Our target is a restriction endonuclease from Pseudomonadota, with this sequence: MLNPTKVAGFTKRLLDLGSLAPHPRGYAFEEFLRDLFDAYRLEAHKAFRNRGEQIDGSFQLDGHTYLLEAKWQNAPSDAADLHVFQGKIGEKSDWSRGLFVSYAGFSADGLAAFGRAKRIICMDGLDMHEALSRGISLDKLLRDKARKAAETGLPFVRVCDL

We start from this 73-residue minibinder: SIKDVDLSDEGTFPDNMTYALRELPKILVPPMVDTIRYTFDAFKAAKAAGDDKQAKELRQILIEIIDMIAKHQ

A model of the two together, with the target as the first chain:
Amino acid sequence: MLNPTKVAGFTKRLLDLGSLAPHPRGYAFEEFLRDLFDAYRLEAHKAFRNRGEQIDGSFQLDGHTYLLEAKWQNAPSDAADLHVFQGKIGEKSDWSRGLFVSYAGFSADGLAAFGRAKRIICMDGLDMHEALSRGISLDKLLRDKARKAAETGLPFVRVCDL
Amino acid sequence: SIKDVDLSDEGTFPDNMTYALRELPKILVPPMVDTIRYTFDAFKAAKAAGDDKQAKELRQILIEIIDMIAKHQ
Repeated sequence: MLNPTKVAGFTKRLLDLGSLAPHPRGYAFEEFLRDLFDAYRLEAHKAFRNRGEQIDGSFQLDGHTYLLEAKWQNAPSDAADLHVFQGKIGEKSDWSRGLFVSYAGFSADGLAAFGRAKRIICMDGLDMHEALSRGISLDKLLRDKARKAAETGLPFVRVCDL
Repeated sequence: SIKDVDLSDEGTFPDNMTYALRELPKILVPPMVDTIRYTFDAFKAAKAAGDDKQAKELRQILIEIIDMIAKHQ
């Protein structure tokens, strides 16, 4: 659990990002997420290449490595975005899972077309603001999302439904 | 209007921040307002606990948040 001043600092930083133009905003959002995850001791790592694919970052949770995709576009993410990320993870790798963070959220048609989660869980900007507004420990949040994804087969279960 | 909010005076800050929180829903979605409200609640808890250092830090963060929002209106 972070102290309230640190939480407030991340809140300010997240709100500040909203005033950036889309391209620098997306880049800053990736950095923000890695710093936030590292503050919760998730051993966040910066972007790297995996089999020629660019990966936005990675982190550790409960002995599993998660690959990170971070998007802050004006439109919600769709099935094509999720399929691209699934390809980056690779279906044969038992070492990696994925977290897809889309600030603008996910289209309902896109989630339906993507179908069942295999190794991807999802988070949106409303989830992030809700977690910060409650002082929720990010590691607990991610564990709960992973559990719900396993129980329901759905890649995206909102913080308010956990 | 959020542009009319003056948070510079420590004595009036709590009342003026309360006013700001009433104005924010007109321009921000609820989860964003709630994150700012959480920060103000933490400020009030720090004041009640006599933690002057934390209260000052949280007030400064709130001032910066409101200034940024007002500038983009």

Let's look at the site. On the target, a helical stretch from Pro4 to Ser19 presents a small Ala8, a positively charged Lys12 and a hydrophobic Leu15. Beside it lies a second target patch that includes Leu126, His129 and Ser133. The binder's second helix spans both, while its third helix follows the first stretch.

None of these binders has been made or tested, so every structure and outcome is computed rather than measured. At each step we mutate the current lead, meaning the best design so far, and compare the variant with it.

## Step 1: Glu64→Gln

We annotate Glu64→Gln as sharply affinity-reducing in prediction. Glu64, on the binder's third helix, rests against target Lys12 and forms a salt bridge with it. Glutamine has similar reach but no charge, and the variant cannot be placed reliably on the target. The lost attraction is a plausible cause. We keep the starting design.

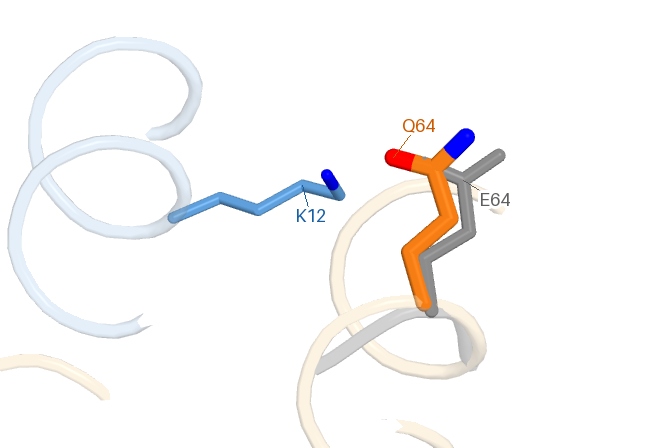
Glu64→Gln is overlaid on the earlier pose beside target Lys12, with the old side chain gray, the new one orange and the target blue. Here and below, any dashes link polar atoms that lie close in one sampled model; the text goes by what most predictions agree on, which may be fewer bonds.

## Step 2: Tyr38→Thr + Thr39→Trp + Ile61→Tyr

For this variant, we'd expect binding to be far weaker than the current lead's. In the lead, binder Tyr38 covers target Val7, Ser133 and Gly135, while binder Thr39 and Ile61 both meet target Ala8. The variant has no dependable placement. Two large rings may crowd that close fit, though we can't separate this from losing the tyrosine.

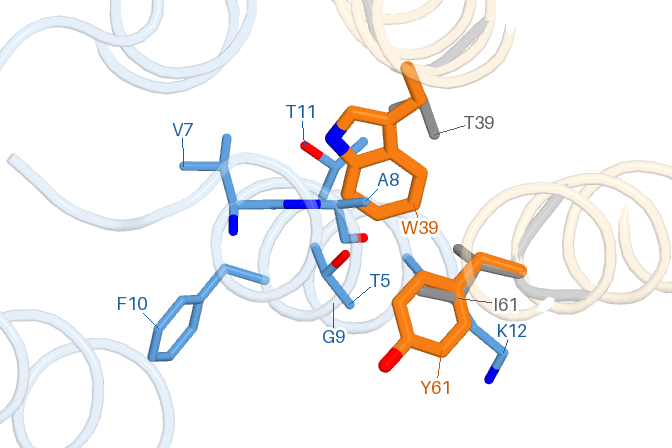
Ile61→Tyr and Thr39→Trp are overlaid on the earlier pose around target Ala8, Thr11 and Lys12.

## Step 3: Asp34→His + Glu64→Gly + Met68→Leu

Following these mutations, the target is predicted to be bound worse than by the current lead. Binder position 34 only grazes the target, before and after. Gly64 gives up the salt bridge, while Leu68 keeps target Leu15 and adds target Asp16. Elsewhere, binder His72 gains a hydrogen bond to target Ser19, and binder Met32 leaves target Leu15. Apparently the losses outweigh the gains.

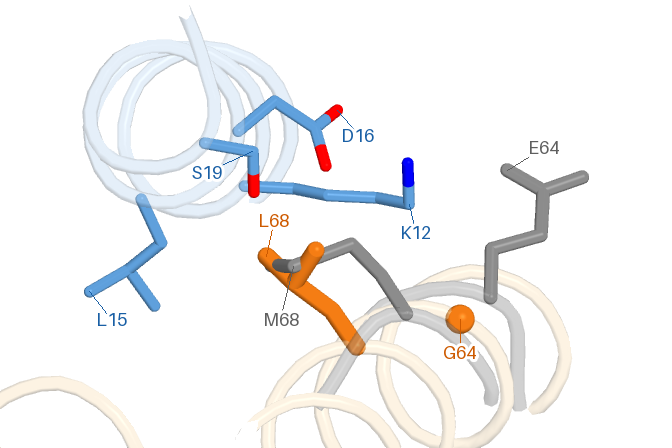
Met68→Leu and Glu64→Gly appear with target Lys12, Leu15, Asp16 and Ser19.

## Step 4: Asn16→Gly

If the binder undergoes Asn16→Gly, we expect its complex to form much less readily. This position, in the binder's first helix, has no steady hold on the target with either residue. Yet binder Ile61 loses target Lys12, and binder His72 loses target Ser19. Flexible glycine may loosen the supporting helix, but the contacts don't establish that.

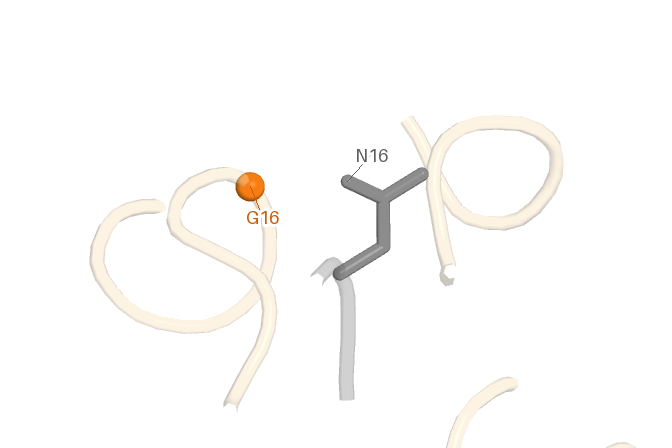
Asn16→Gly is shown with the old binder laid onto the new pose and no target residue near enough to draw.

## Step 5: Glu57→His

Our prediction labels Glu57→His strongly affinity-reducing. Glu57, on the binder's third helix, leans on target Thr5; with histidine, no trustworthy bound arrangement emerges. We have exchanged a flexible acid for a mostly neutral ring, but that one modest contact doesn't explain so large a drop.

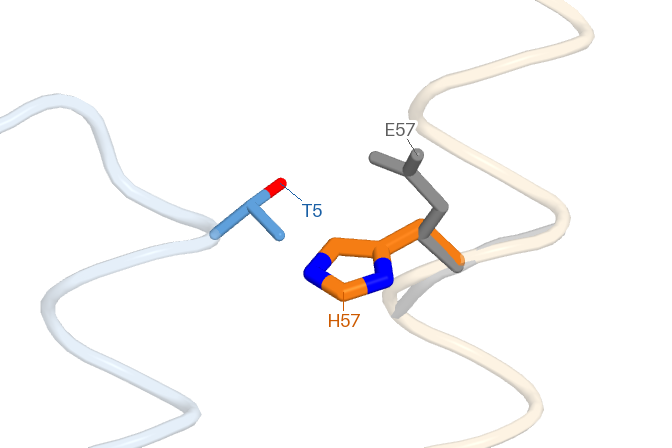
Glu57→His is overlaid on the earlier pose beside target Thr5.

## Step 6: Gln54→Arg

For the Gln54→Arg variant, we'd expect much weaker binding than the current lead's. Binder Gln54 hydrogen-bonds to target Thr5 at one end of the site. Arginine is longer and charged, and its side chain cannot accept a hydrogen bond, so it may suit that partner poorly. Where the variant sits is uncertain.

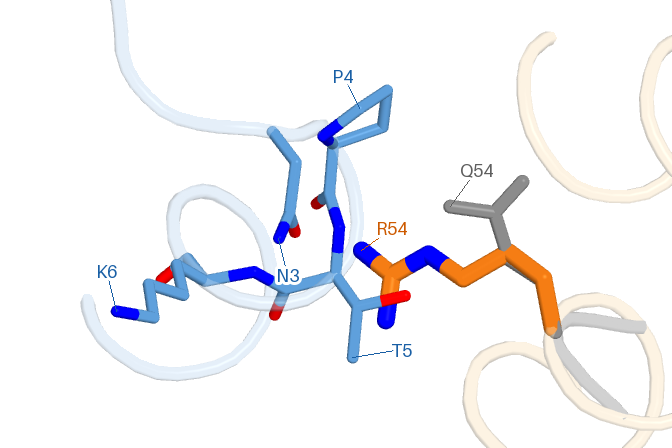
Gln54→Arg is overlaid on the earlier pose near target Asn3, Pro4, Thr5 and Lys6.

## Step 7: Asp34→Leu + Ile36→Glu + Glu64→Asp

After these mutations, the target is expected to be bound far worse, and we get no reliable placement. Binder Asp34 only brushes target Ser133 in the lead, but binder Ile36 lies against target Leu15, an unwelcoming neighbour for a charge. Aspartate at binder position 64 also shortens the reach toward target Lys12. Any of the three could contribute.

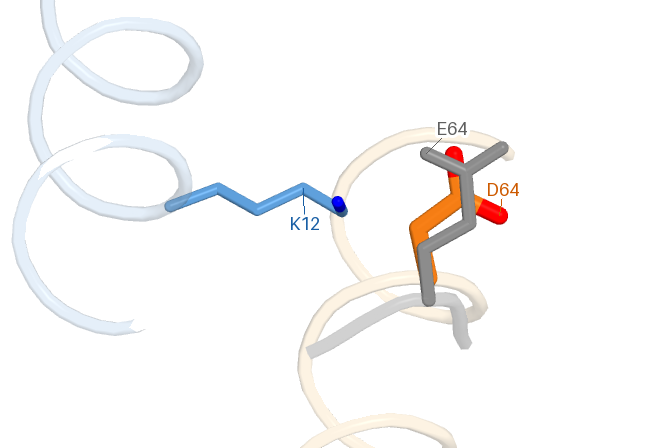
Glu64→Asp appears with target Lys12.

## Step 8: Tyr38→Phe + Ile61→Met + Glu64→Gly

If the binder takes these mutations, its complex is predicted to form far less readily. The ring beside target Ser133 loses its hydroxyl, the branched residue over target Ala8 and Lys12 becomes flexible, and the acid paired with that lysine disappears. Without a credible bound structure, we can't divide the blame.

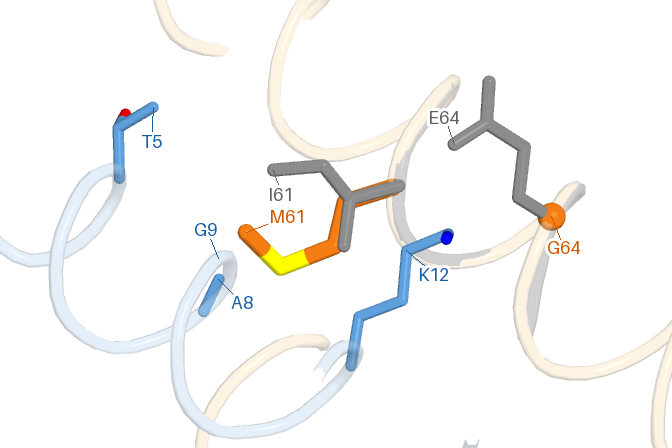
Ile61→Met and Glu64→Gly are overlaid on the earlier pose near target Thr5, Ala8, Gly9 and Lys12.

## Step 9: Glu64→Asp

The computed annotation for Glu64→Asp alone is affinity-reducing. Binder Asp64 still touches target Lys12, but the salt bridge is gone. The charge is the same and the side chain is one carbon shorter. Put this beside the glutamine result, and we can infer that both charge and reach matter here.

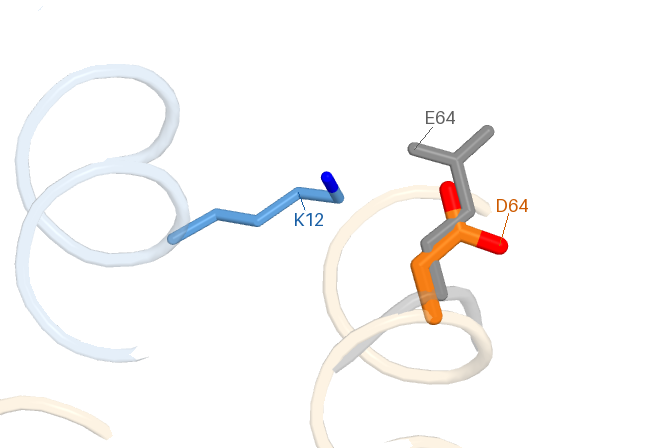
Glu64→Asp is shown beside target Lys12.

## Step 10: Tyr38→Phe + Ala42→Leu + Glu64→Leu

Here we'd expect binding far weaker than the current lead's. The binder sits differently: its residue 38 moves to target Leu15, its residue 42 loses target Pro4, and its residue 64 leaves target Lys12 for target Tyr103 and Ala104. Extra bulk at 42 or the missing charge might dislodge it, but neither is isolated here.

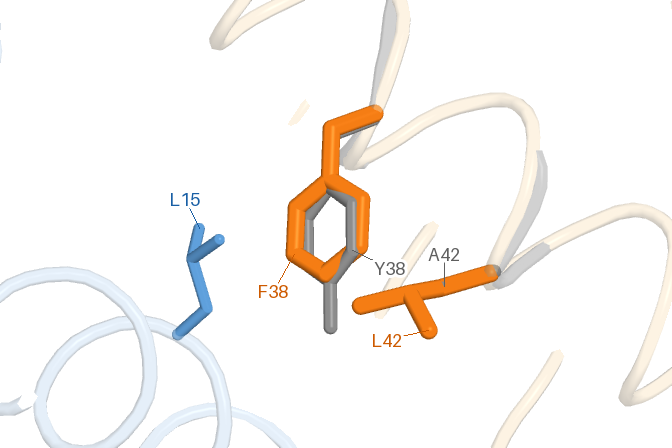
Tyr38→Phe and Ala42→Leu appear with target Leu15, the old binder laid onto the new pose.

## Step 11: Ile36→Val + Tyr38→Thr + Ile65→Val

Following these mutations, we predict the target will be held much more weakly. In the lead, binder Ile36 and Ile65 both meet target Leu15, and binder Tyr38 spans the two target patches. All three side chains shrink, and the variant finds no convincing position. Together, they may leave too little hydrophobic surface in contact.

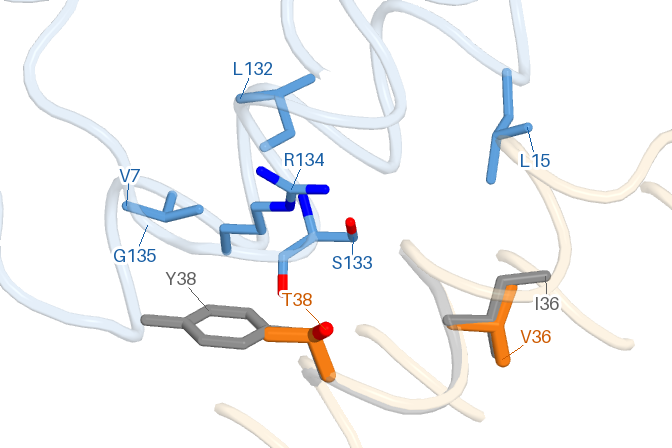
Tyr38→Thr and Ile36→Val are overlaid on the earlier pose near target Val7, Leu15, Ser133 and Gly135.

## Step 12: Met32→Phe + Asp34→Asn + Met68→Val

If we make these mutations, the complex is expected to form less readily. Binder Phe32 keeps target Leu15 and His129 and adds target Leu126, while binder position 34 stays marginal. Binder Gln54 also gains a hydrogen bond to target Asn3. But binder Val68 only skims target Leu15, and binder Ile36 loses it. Poorer coverage of that leucine may be the cost.

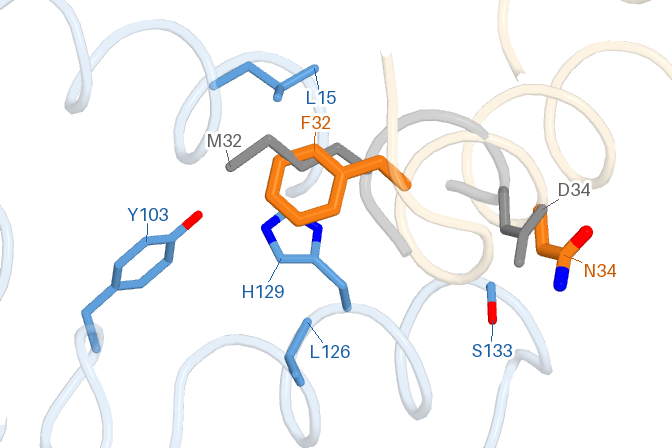
Met32→Phe and Asp34→Asn appear with target Leu15, Tyr103, Leu126, His129 and Ser133.

## Step 13: Leu28→Met + Val29→Lys + Met68→Asn

Our prediction marks this combination as strongly affinity-enhancing. In the binder's loop, position 28 still has no lasting target contact, while Lys29 settles against target Leu126, which valine only grazes. Binder Asn68 trades methionine's contact with target Leu15 for hydrogen bonds to target Asp16 and Ser19. Binder Thr35 also gains one to target Thr11.

An amide both donates and accepts hydrogen bonds, so it plausibly suits this polar end of the site, and lysine's long carbon chain can lie along a leucine. We can't credit any one mutation, and all three carry forward into the new current lead.

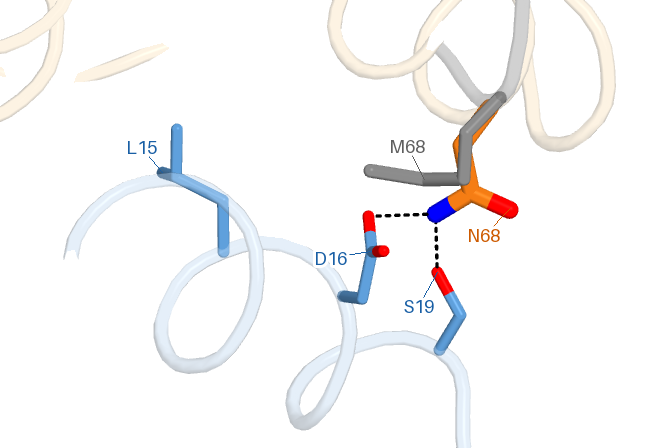
Met68→Asn appears with target Leu15, Asp16 and Ser19.

## Step 14: Thr39→Tyr

For Thr39→Tyr, we'd expect binding much weaker than the current lead's. Thr39, on the binder's second helix, sits against target Ala8, and the tyrosine variant can't be positioned with any certainty. As with tryptophan earlier, a large ring probably has no room between the helices.

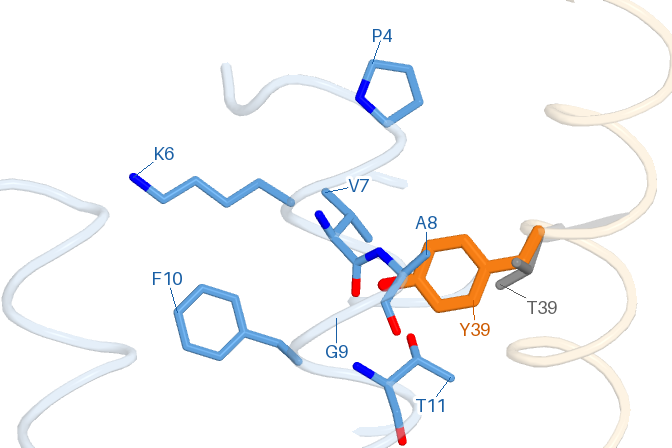
Thr39→Tyr is overlaid on the earlier pose near target Pro4, Val7, Ala8 and Thr11.

## Step 15: Pro31→Ala + Gln54→Phe + Ile61→Asn

With these mutations, the target is predicted to be bound far worse. In the lead, binder Pro31 meets target Leu126 and His129, binder Gln54 hydrogen-bonds to target Thr5, and binder Ile61 covers target Ala8 and Lys12. The variant adopts another pose, where none of these positions holds a steady contact. It may have lost too many footholds at once.

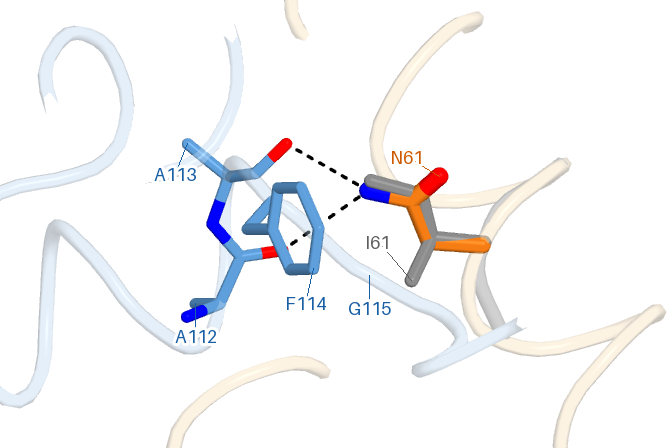
Ile61→Asn appears with target Ala112, Ala113, Phe114 and Gly115, the old binder laid onto the new pose.

## Step 16: Leu21→Ile

If the binder undergoes Leu21→Ile, we expect its complex to form about as readily as the current lead's. Neither residue engages the target steadily from the binder's first helix, and the fold presumably tolerates a similar hydrophobic side chain. We keep leucine.

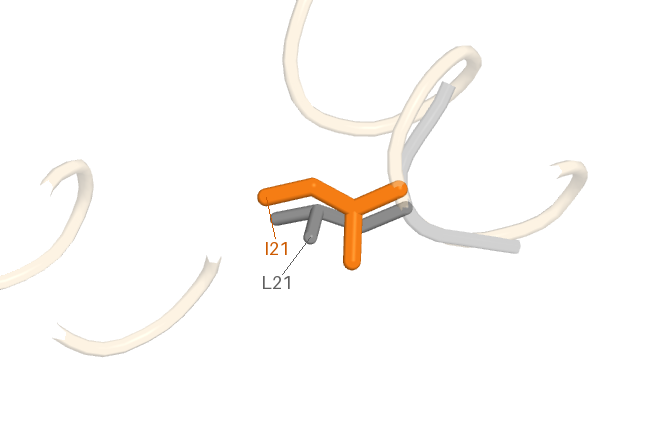
Leu21→Ile is shown with no target residue close enough to draw.

## Step 17: Met32→Gln

We annotate Met32→Gln as roughly neutral for predicted affinity. Binder Gln32 keeps methionine's contacts with target Leu15 and His129 and adds a hydrogen bond to target Tyr103. However, binder Thr35 loses its hydrogen bond and packing with target Thr11, and binder Glu64 loses its salt bridge. Gain and losses may cancel. Methionine stays.

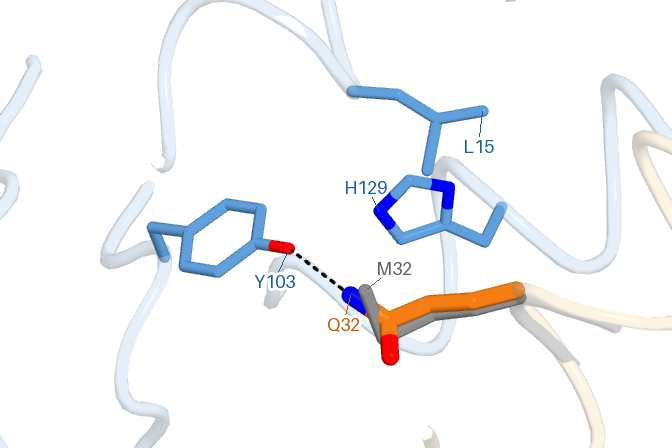
Met32→Gln appears with target Leu15, Tyr103 and His129.

## Step 18: Thr35→Gly

For the Thr35→Gly variant, we'd expect binding to be stronger than the current lead's. Thr35, on the binder's second helix, hydrogen-bonds to target Thr11 and rests against it and target Ser133; glycine scarcely reaches either. Meanwhile binder Tyr38 gains target Pro4, and binder Glu57 loses target Thr5. Removing the side chain may let the helix settle better, though the contacts alone don't explain the gain. We carry the mutation forward.

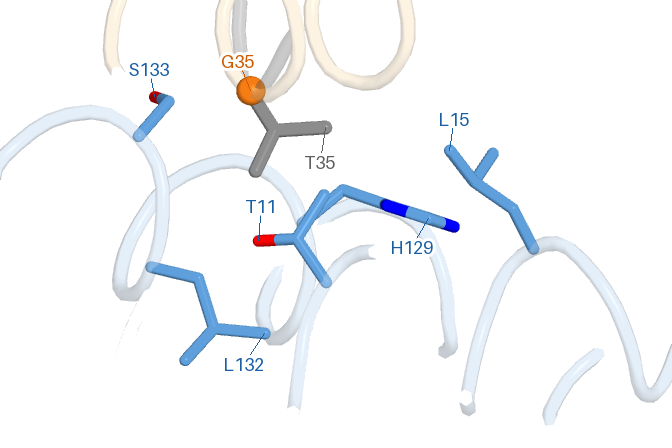
Thr35→Gly appears with target Thr11, Leu15, His129, Leu132 and Ser133.

## What the target wants

Our best design carries Leu28→Met + Val29→Lys + Thr35→Gly + Met68→Asn. It is predicted to bind far better than the start, and its interface is modelled with confidence.

Here is its sequence: SIKDVDLSDEGTFPDNMTYALRELPKIMKPPMVDGIRYTFDAFKAAKAAGDDKQAKELRQILIEIIDNIAKHQ

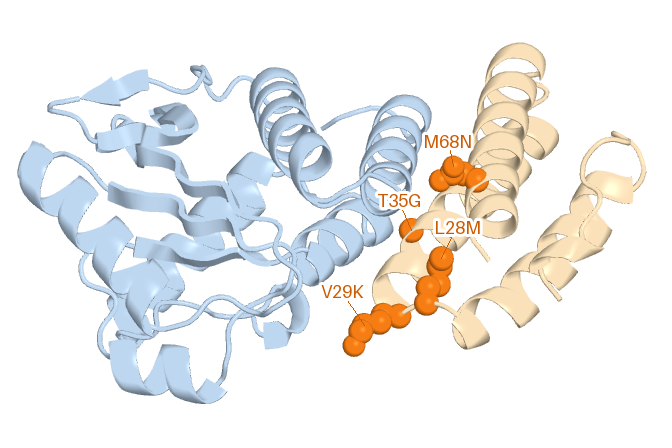
The whole final complex shows the target in pale blue and the binder in pale orange, with side chains that differ from the start as orange spheres.

So what do the predictions favor? In the middle, they favor hydrophobic cover: binder Met32, Ile36 and Ile65 around target Leu15, with glutamine tolerated at 32. Target Ala8 seems to want a compact residue at binder position 39, alongside binder Ile61. The ring of binder Tyr38 links the two target patches, and binder Lys29 and Pro31 lie against target Leu126.

Along the binder's third helix, they favor well-matched polar partners: Gln54 for target Thr5, Glu64 for target Lys12, and Asn68 for target Asp16 and Ser19. Remember that several of these preferences, Lys29 and Asn68 included, rest on mutations made in groups. At binder position 35, glycine is favored over threonine even at the price of a hydrogen bond.

In the binder, the predictions argue against large rings at 39, a shortened or neutralized acid at 64, arginine at 54, histidine at 57, glycine at 16 in the supporting helix, and trimming several hydrophobic contact residues at once.